The target is a polymerase beta nucleotidyltransferase domain-containing protein from Thermoproteota, and the sequence used here may cover just one domain. Its binding site is a mostly helical surface, with smaller contributions from strand and loop, that mixes nonpolar and charged side chains.

Target sequence: MDKGIYDCFRSIASKYGLRYLVVYGSHAGGYAGPHSDYDVAVKAGRNLSLVERGLILSMLEKCAGRRVDLLVIDDWNPIAVWEALSNGDLIYYCGRECLNEYYEDLAKAIDEVADLEPLIKLFRREMHYALTRSGGKNF

The starting design is a 91-residue minibinder: MGRRGRRRRRRRILRKKAILKTRVVIEKVEDGKEEEAINKNLDKLEKFLRENDFDDVLLYVEVVKQHVGKDEESPELIIVLLKRIIKRLEQ

Predicted complex (target, then binder):
Amino acid sequence: MDKGIYDCFRSIASKYGLRYLVVYGSHAGGYAGPHSDYDVAVKAGRNLSLVERGLILSMLEKCAGRRVDLLVIDDWNPIAVWEALSNGDLIYYCGRECLNEYYEDLAKAIDEVADLEPLIKLFRREMHYALTRSGGKNF
Amino acid sequence: MGRRGRRRRRRRILRKKAILKTRVVIEKVEDGKEEEAINKNLDKLEKFLRENDFDDVLLYVEVVKQHVGKDEESPELIIVLLKRIIKRLEQ
């Protein structure tokens, strides 16, 4: 854990009035290489303009001294939100309401991904059957 | 009639068992039990859910397991997620 970088991220989150900030991916998992990008997810609770997104990204990259991949939770891609919140480090939140929002966003993302899994399983079974039947034809 | 009714009754019983097993984990987290005890009961819950085709709530268990012992806020998150399992099973 890079305490100095995380403190810097917290300062940016506070400055821009973000509701919560999560670091995920390789840095949160402990397998980051020396040049690995930071994966950062933020919840603003409002529509962030393109300019605001660029400023936040620029400030986070200044904190980290390297590239940051910024996910804006508000855009709501349930697979991306599930990936970011499931095993990421929640390093900033603006009090009890924002913490509860983080819990509810994670639960909502889990529900939405779980609702998709029956369709994914059906697709994988159909692909498996097709590959099994055609596997002997690779001559 | 009979075959379909027996399947629905068996499914209802399994759902109640899943809820009870989930509540056991909640109680251990609330009681401040060691991570080993919590993980042991999560493994039992996961096995039961997988064996009985409760795949839609397995994602909650996977996320819960990632948070055992992680942060000071983790027990609260874990309880929130486990209660969501129960809510989903009651539907």

The binder meets the site mainly through its third and fourth helices. All structures and binding effects described here are computed predictions, not measurements. Each design mutates the baseline, meaning the best binder so far, and mutated positions always belong to the binder.

The first design is p.Leu59Val + p.Arg88Leu. Leu59, on helix 3, rests against the target's Trp82, Ile110 and Val113, while Arg88, on helix 4, forms salt bridges with target Asp111 and Asp115. Predicted binding is far weaker. No reliable binding pose emerges, and the cause could be the shorter side chain, the missing charge or both.

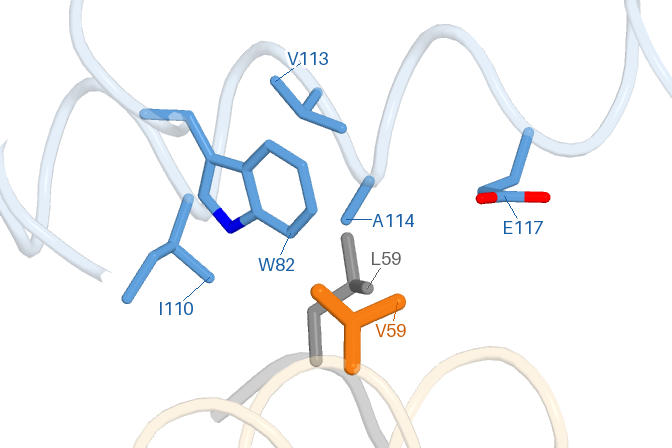
The p.Leu59Val mutation near target Trp82, Ile110 and Val113, with the old side chain gray, the new one orange and target residues blue. These views use one predicted model apiece and draw its polar contacts as dashes; only those that persist from model to model count as bonds in the text.

In p.Leu59Glu + p.Glu76Ala, the same leucine changes along with Glu76, which pairs with target Arg96 and both touches and hydrogen-bonds to target Tyr103. The result is a large predicted loss, again without a dependable pose. A carboxylate among nonpolar residues is usually costly, but so is losing a salt bridge, and the two effects cannot be separated.

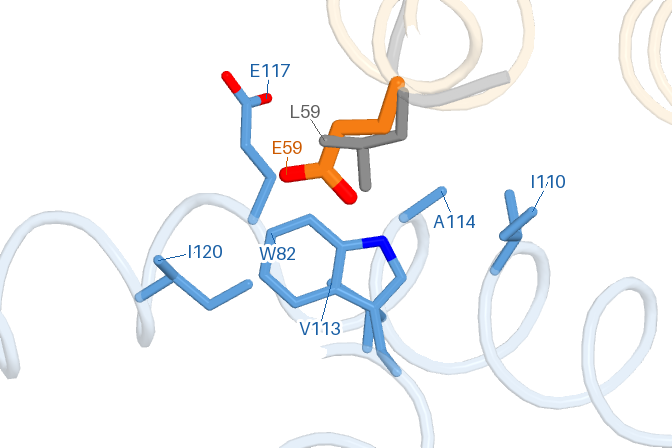
The p.Leu59Glu mutation beside target Trp82, Ile110 and Val113.

Next, p.His67Tyr replaces a helix 3 histidine that hydrogen-bonds to the backbone of target Ser86. This is expected to reduce affinity sharply. The binder cannot be placed with confidence; perhaps the longer, hydroxyl-tipped ring does not fit.

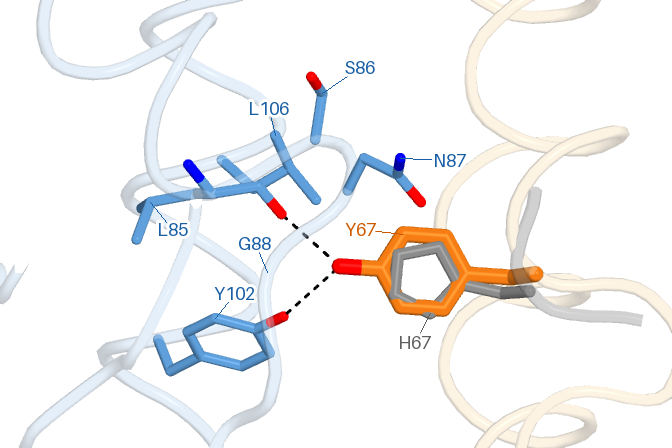
The p.His67Tyr mutation with target Ser86, Tyr102 and Leu106.

One turn away, p.Val63Tyr alters a valine lying against target Ser86 and Ile110. The design is predicted to bind much more weakly. There is no trustworthy pose to inspect, but a bulky ring in a valine's space could hold the helix off the surface.

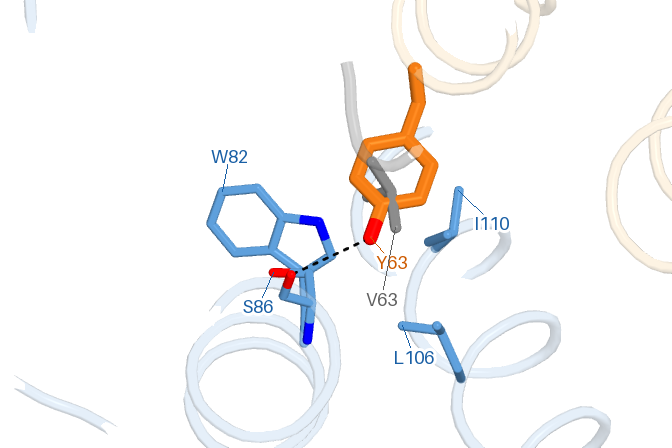
The p.Val63Tyr mutation among target Trp82, Ser86, Leu106 and Ile110.

The loop mutation p.Asp55Pro replaces an aspartate that forms a salt bridge with target Lys121. Predicted binding is essentially unchanged, and the baseline stays. Proline makes no lasting target contact, which suggests that the bridge contributes little, as is common for charge pairs exposed to water.

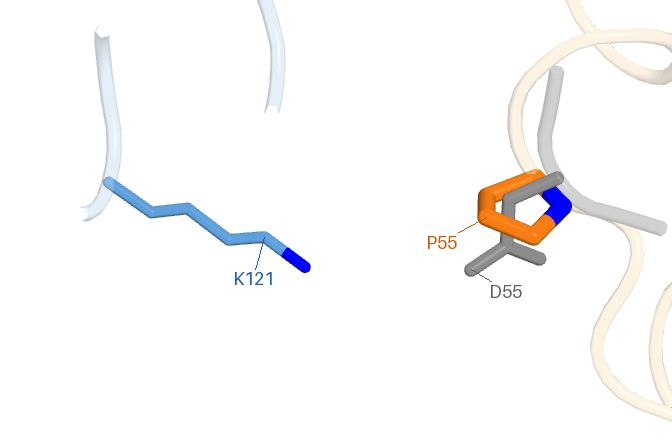
The p.Asp55Pro mutation and target Lys121.

With p.Val25Ile, the change falls on a helix 1 residue that has no persistent contact with the target. Expected affinity stays about level, so valine remains. Isoleucine does not engage the target either, which probably explains the indifference.

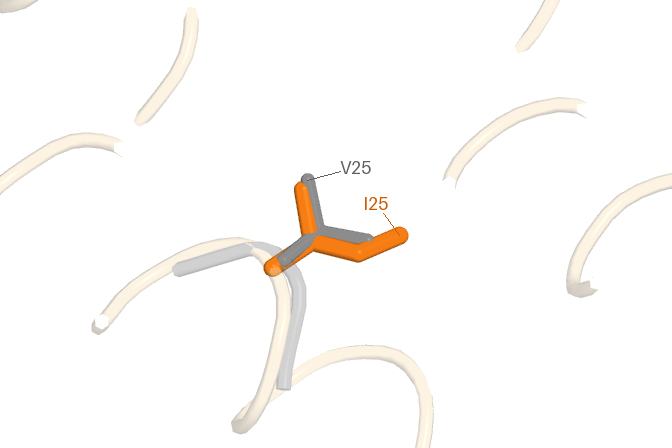
The p.Val25Ile mutation, with no target residue near enough to draw.

The mutation p.Arg88Ala removes the arginine paired with target Asp111 and Asp115. It is predicted to impair binding severely, leaving no credible pose. Because this mutation stands alone, it suggests that these salt bridges matter, and that losing them could suffice to explain the first design.

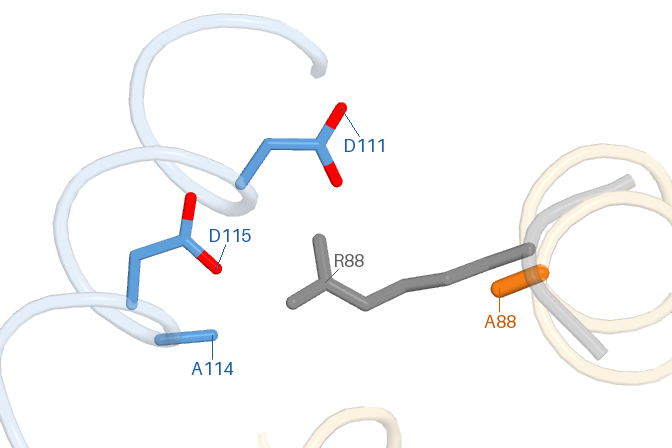
The p.Arg88Ala mutation opposite target Asp111, Ala114 and Asp115.

In p.Gln66Asn + p.His67Phe, Gln66 starts out against target Asn87, and His67 bonded to the backbone of target Ser86. The pair brings a large predicted gain and becomes the baseline. Asn66 now bonds to that backbone while touching Asn87, Phe67 settles against target Ser86 and Leu106, and binder Val63 also reaches Leu106. The neighbors may be dividing the labor, one supplying the hydrogen bond and the other covering nonpolar surface.

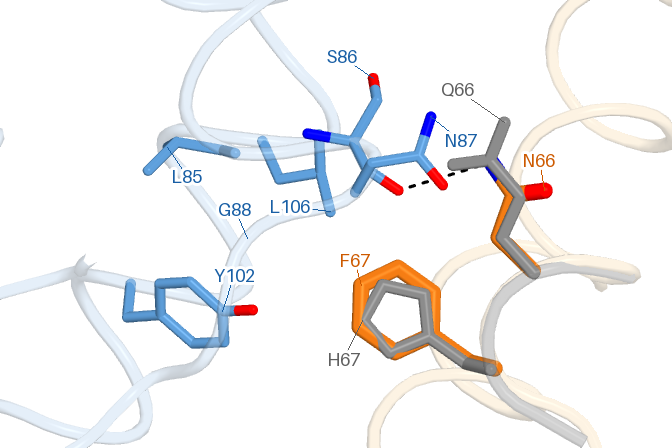
The p.Gln66Asn + p.His67Phe pair with target Ser86, Asn87 and Leu106.

On this baseline, p.Leu77Ile changes a helix 4 leucine that touches target Tyr102, Tyr103 and Leu106. Predicted binding is weaker. Isoleucine keeps the latter two but loses Tyr102, while binder Asn66 and Phe67 lose their packing against target Asn87 and Ser86, respectively. Branching closer to the backbone may shift how the binder sits.

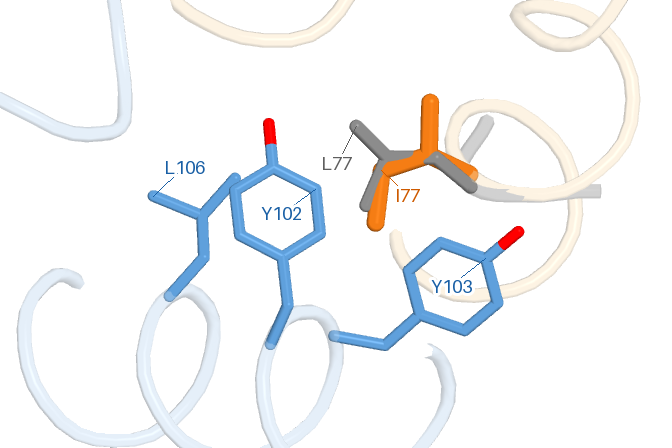
The p.Leu77Ile mutation against target Tyr102, Tyr103 and Leu106.

The design p.Leu59Thr + p.Asn66Ser alters both the leucine on the target's Trp82 patch, where it now also meets Ala114, and the asparagine at target Ser86 and Asn87. It is expected to reduce affinity greatly. No convincing pose results. A small polar threonine probably covers the patch poorly, though serine's shorter reach may also matter.

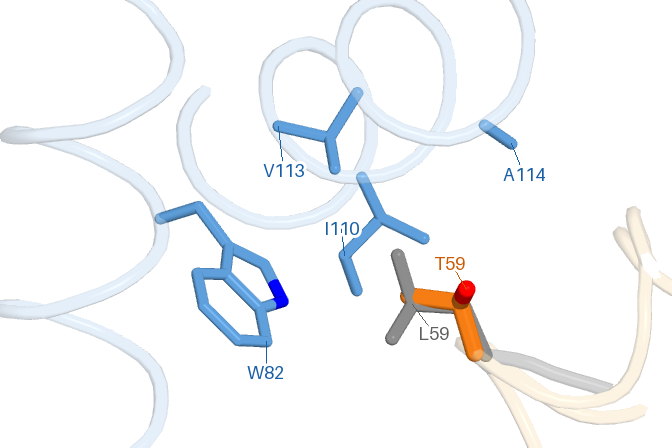
The p.Leu59Thr mutation with target Trp82, Ile110, Val113 and Ala114.

With p.Phe67Trp, the ring lying on target Ser86 and Leu106 becomes an indole. A large predicted loss follows, and the binder's placement is uncertain. Together with the earlier tyrosine, this suggests little room for anything larger than phenylalanine.

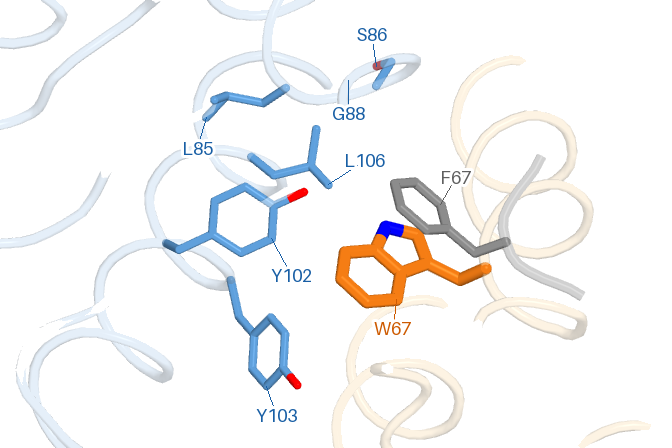
The p.Phe67Trp mutation near target Ser86, Tyr102 and Leu106.

The mutation p.Tyr60Trp replaces a helix 3 tyrosine that touches target Ala107, Ile110 and Asp111 and hydrogen-bonds to Asp111 and the Ala107 backbone. The design is predicted to bind far more weakly and has no well-defined pose. The indole may be too bulky, or may present its hydrogen-bond donor at an unsuitable angle.

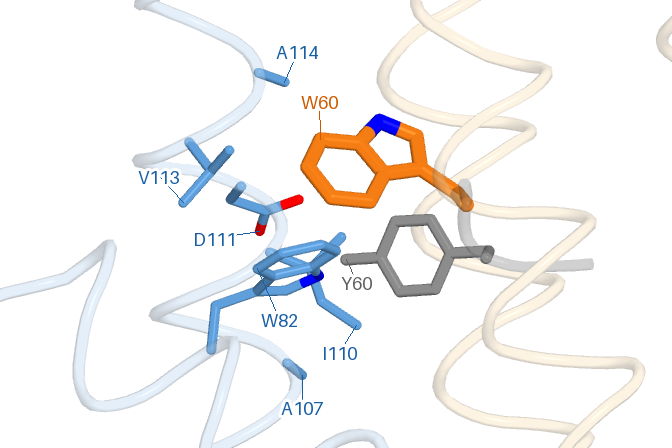
The p.Tyr60Trp mutation beside target Ala107, Ile110 and Asp111.

In p.Phe67His, the phenylalanine against target Ser86 and Leu106 reverts to histidine while binder Asn66 stays. Predicted binding is much weaker. Histidine regains its bond to the Ser86 backbone but does not cover Leu106, and Asn66 stops resting on target Asn87. This isolates position 67 and implies that the earlier gain depends on the nonpolar ring.

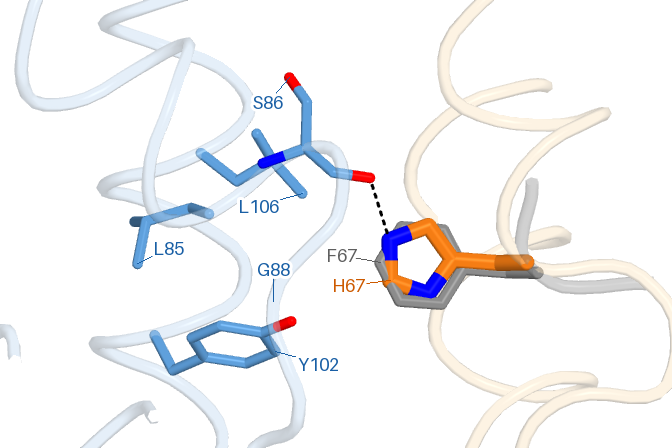
The p.Phe67His mutation with target Ser86, Tyr102 and Leu106.

Next, p.Tyr60Leu puts an aliphatic side chain in place of the tyrosine contacting target Ala107, Ile110 and Asp111. This is predicted to impair binding heavily. No pose is secure, but leucine's inability to hydrogen-bond to Asp111 is a plausible cause.

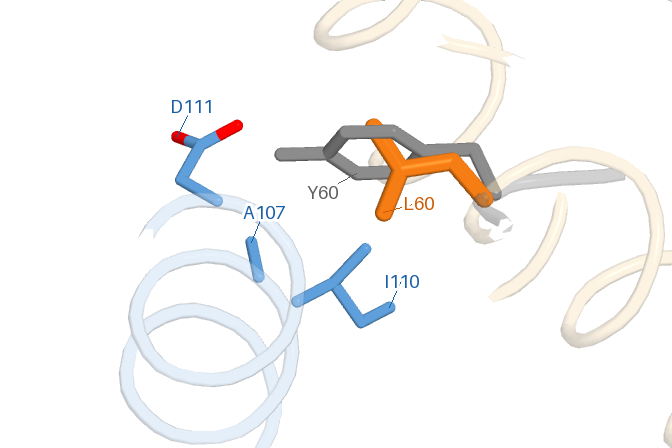
The p.Tyr60Leu variant laid onto the earlier design's pose, with target Ala107, Ile110 and Asp111.

The same tyrosine, with its bonds to target Ala107 and Asp111, changes in p.Tyr60His. The mutation is expected to enhance affinity and joins the baseline. Histidine gives up Ala107 but keeps the Asp111 hydrogen bond and the contact with target Ile110, while binder Arg84 and Arg88 now press against Asp111. Binder Asn66 loses its packing on target Asn87. A compact polar ring may preserve the useful bond while letting the arginines approach.

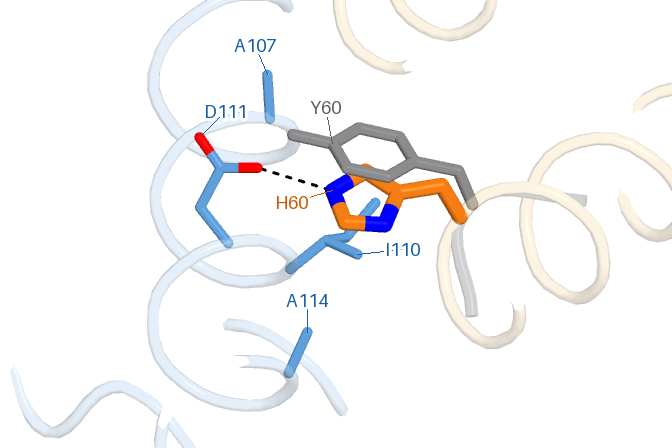
The p.Tyr60His mutation near target Ala107, Ile110 and Asp111.

On helix 4, p.Val80Leu lengthens a valine that touches target Tyr103. The outcome is a predicted loss. Leucine finds no additional partner, and binder Leu77 loses target Tyr102, so the added bulk may disturb nearby packing without compensation.

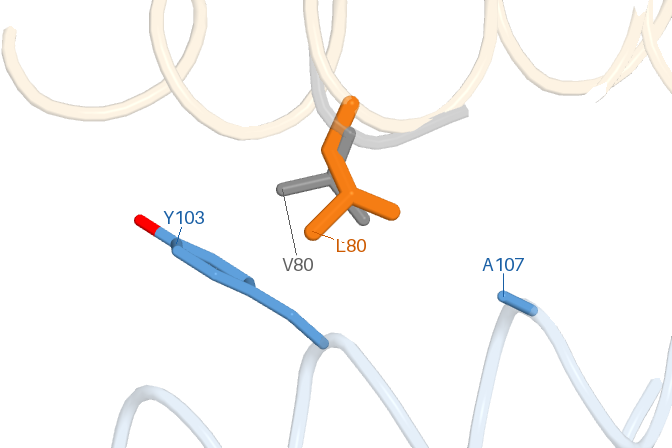
The p.Val80Leu mutation with target Tyr103 and Ala107.

With p.Val80Phe, that valine on target Tyr103 becomes aromatic. The design is predicted to bind more tightly and becomes the baseline. Phenylalanine spans target Tyr103 and Glu104, although binder Arg84 no longer packs against target Asp111. A flat ring probably lies along this surface better than branched leucine does.

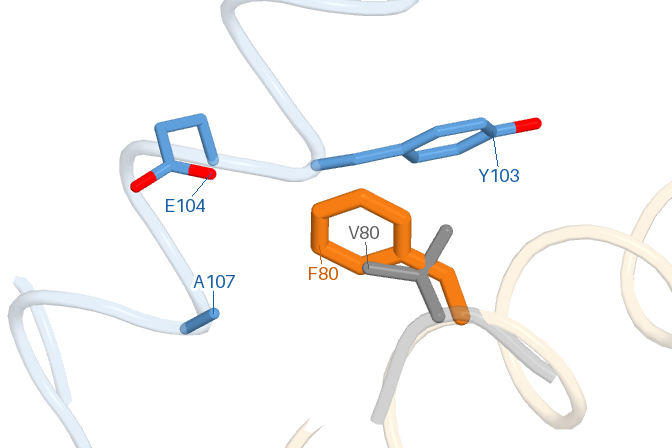
The p.Val80Phe mutation with target Tyr103, Glu104 and Ala107.

In p.Asn66Thr + p.Phe80Tyr, the outgoing asparagine hydrogen-bonds to target Asn87 and the Ser86 backbone, and the phenylalanine covers target Tyr103 and Glu104. Predicted binding is about the same, so neither mutation is kept. Threonine retains only the Ser86 bond, while tyrosine adds a bond to Glu104 and a contact with target Ala107. The changes may offset each other, or both may matter little.

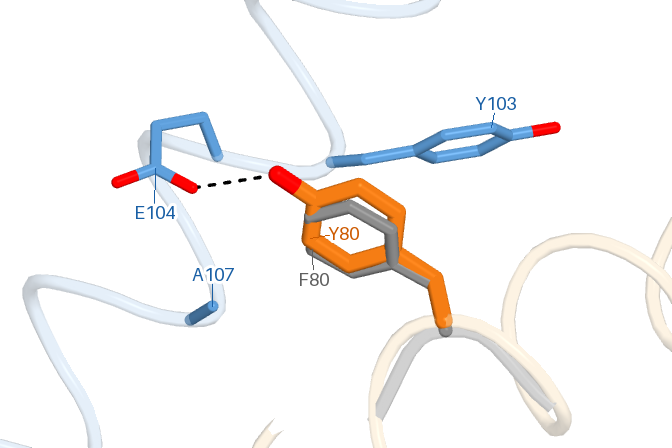
The p.Phe80Tyr mutation beside target Tyr103, Glu104 and Ala107.

The best design overall carries p.Tyr60His + p.Gln66Asn + p.His67Phe + p.Val80Phe. It has a confidently modelled interface and is predicted to bind far more tightly than the starting design.

Final sequence: MGRRGRRRRRRRILRKKAILKTRVVIEKVEDGKEEEAINKNLDKLEKFLRENDFDDVLLHVEVVKNFVGKDEESPELIIFLLKRIIKRLEQ

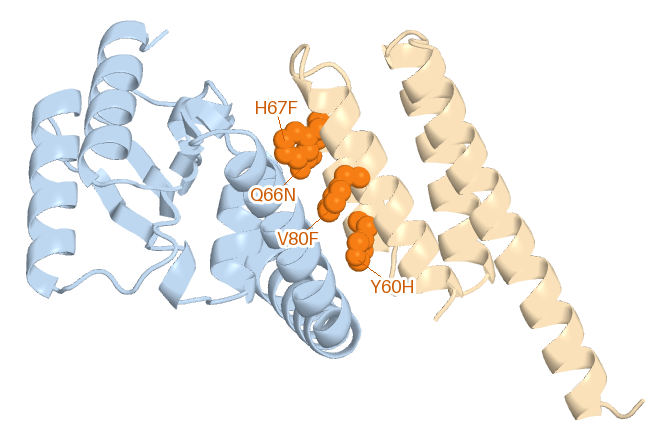
The final complex, with the target pale blue, the binder pale orange and side chains that differ from the start as orange spheres.

On binder helix 3, the predictions favor closely fitted nonpolar side chains: Leu59 on the target's Trp82 patch, a small Val63 against target Ile110, and Phe67 over target Leu106. The case for Leu59 is less direct, since it changes only alongside other positions. Among these sit two polar residues, a compact His60 bonded to target Asp111 and Asn66 bonded to the target's Ser86 backbone, a role threonine may also fill.

On binder helix 4, they favor Leu77 reaching target Tyr102, an aromatic ring at position 80 over target Tyr103, and a positive Arg88 facing target Asp111 and Asp115. Binder Lys70, Glu76 and Arg84 add modelled salt bridges whose individual worth is untested. The changes to avoid, by these predictions, are tyrosine at 63, larger or more polar rings at 67, tryptophan or leucine at 60, isoleucine at 77, leucine at 80, loss of the arginine at 88 and, more tentatively, shorter or charged side chains at 59.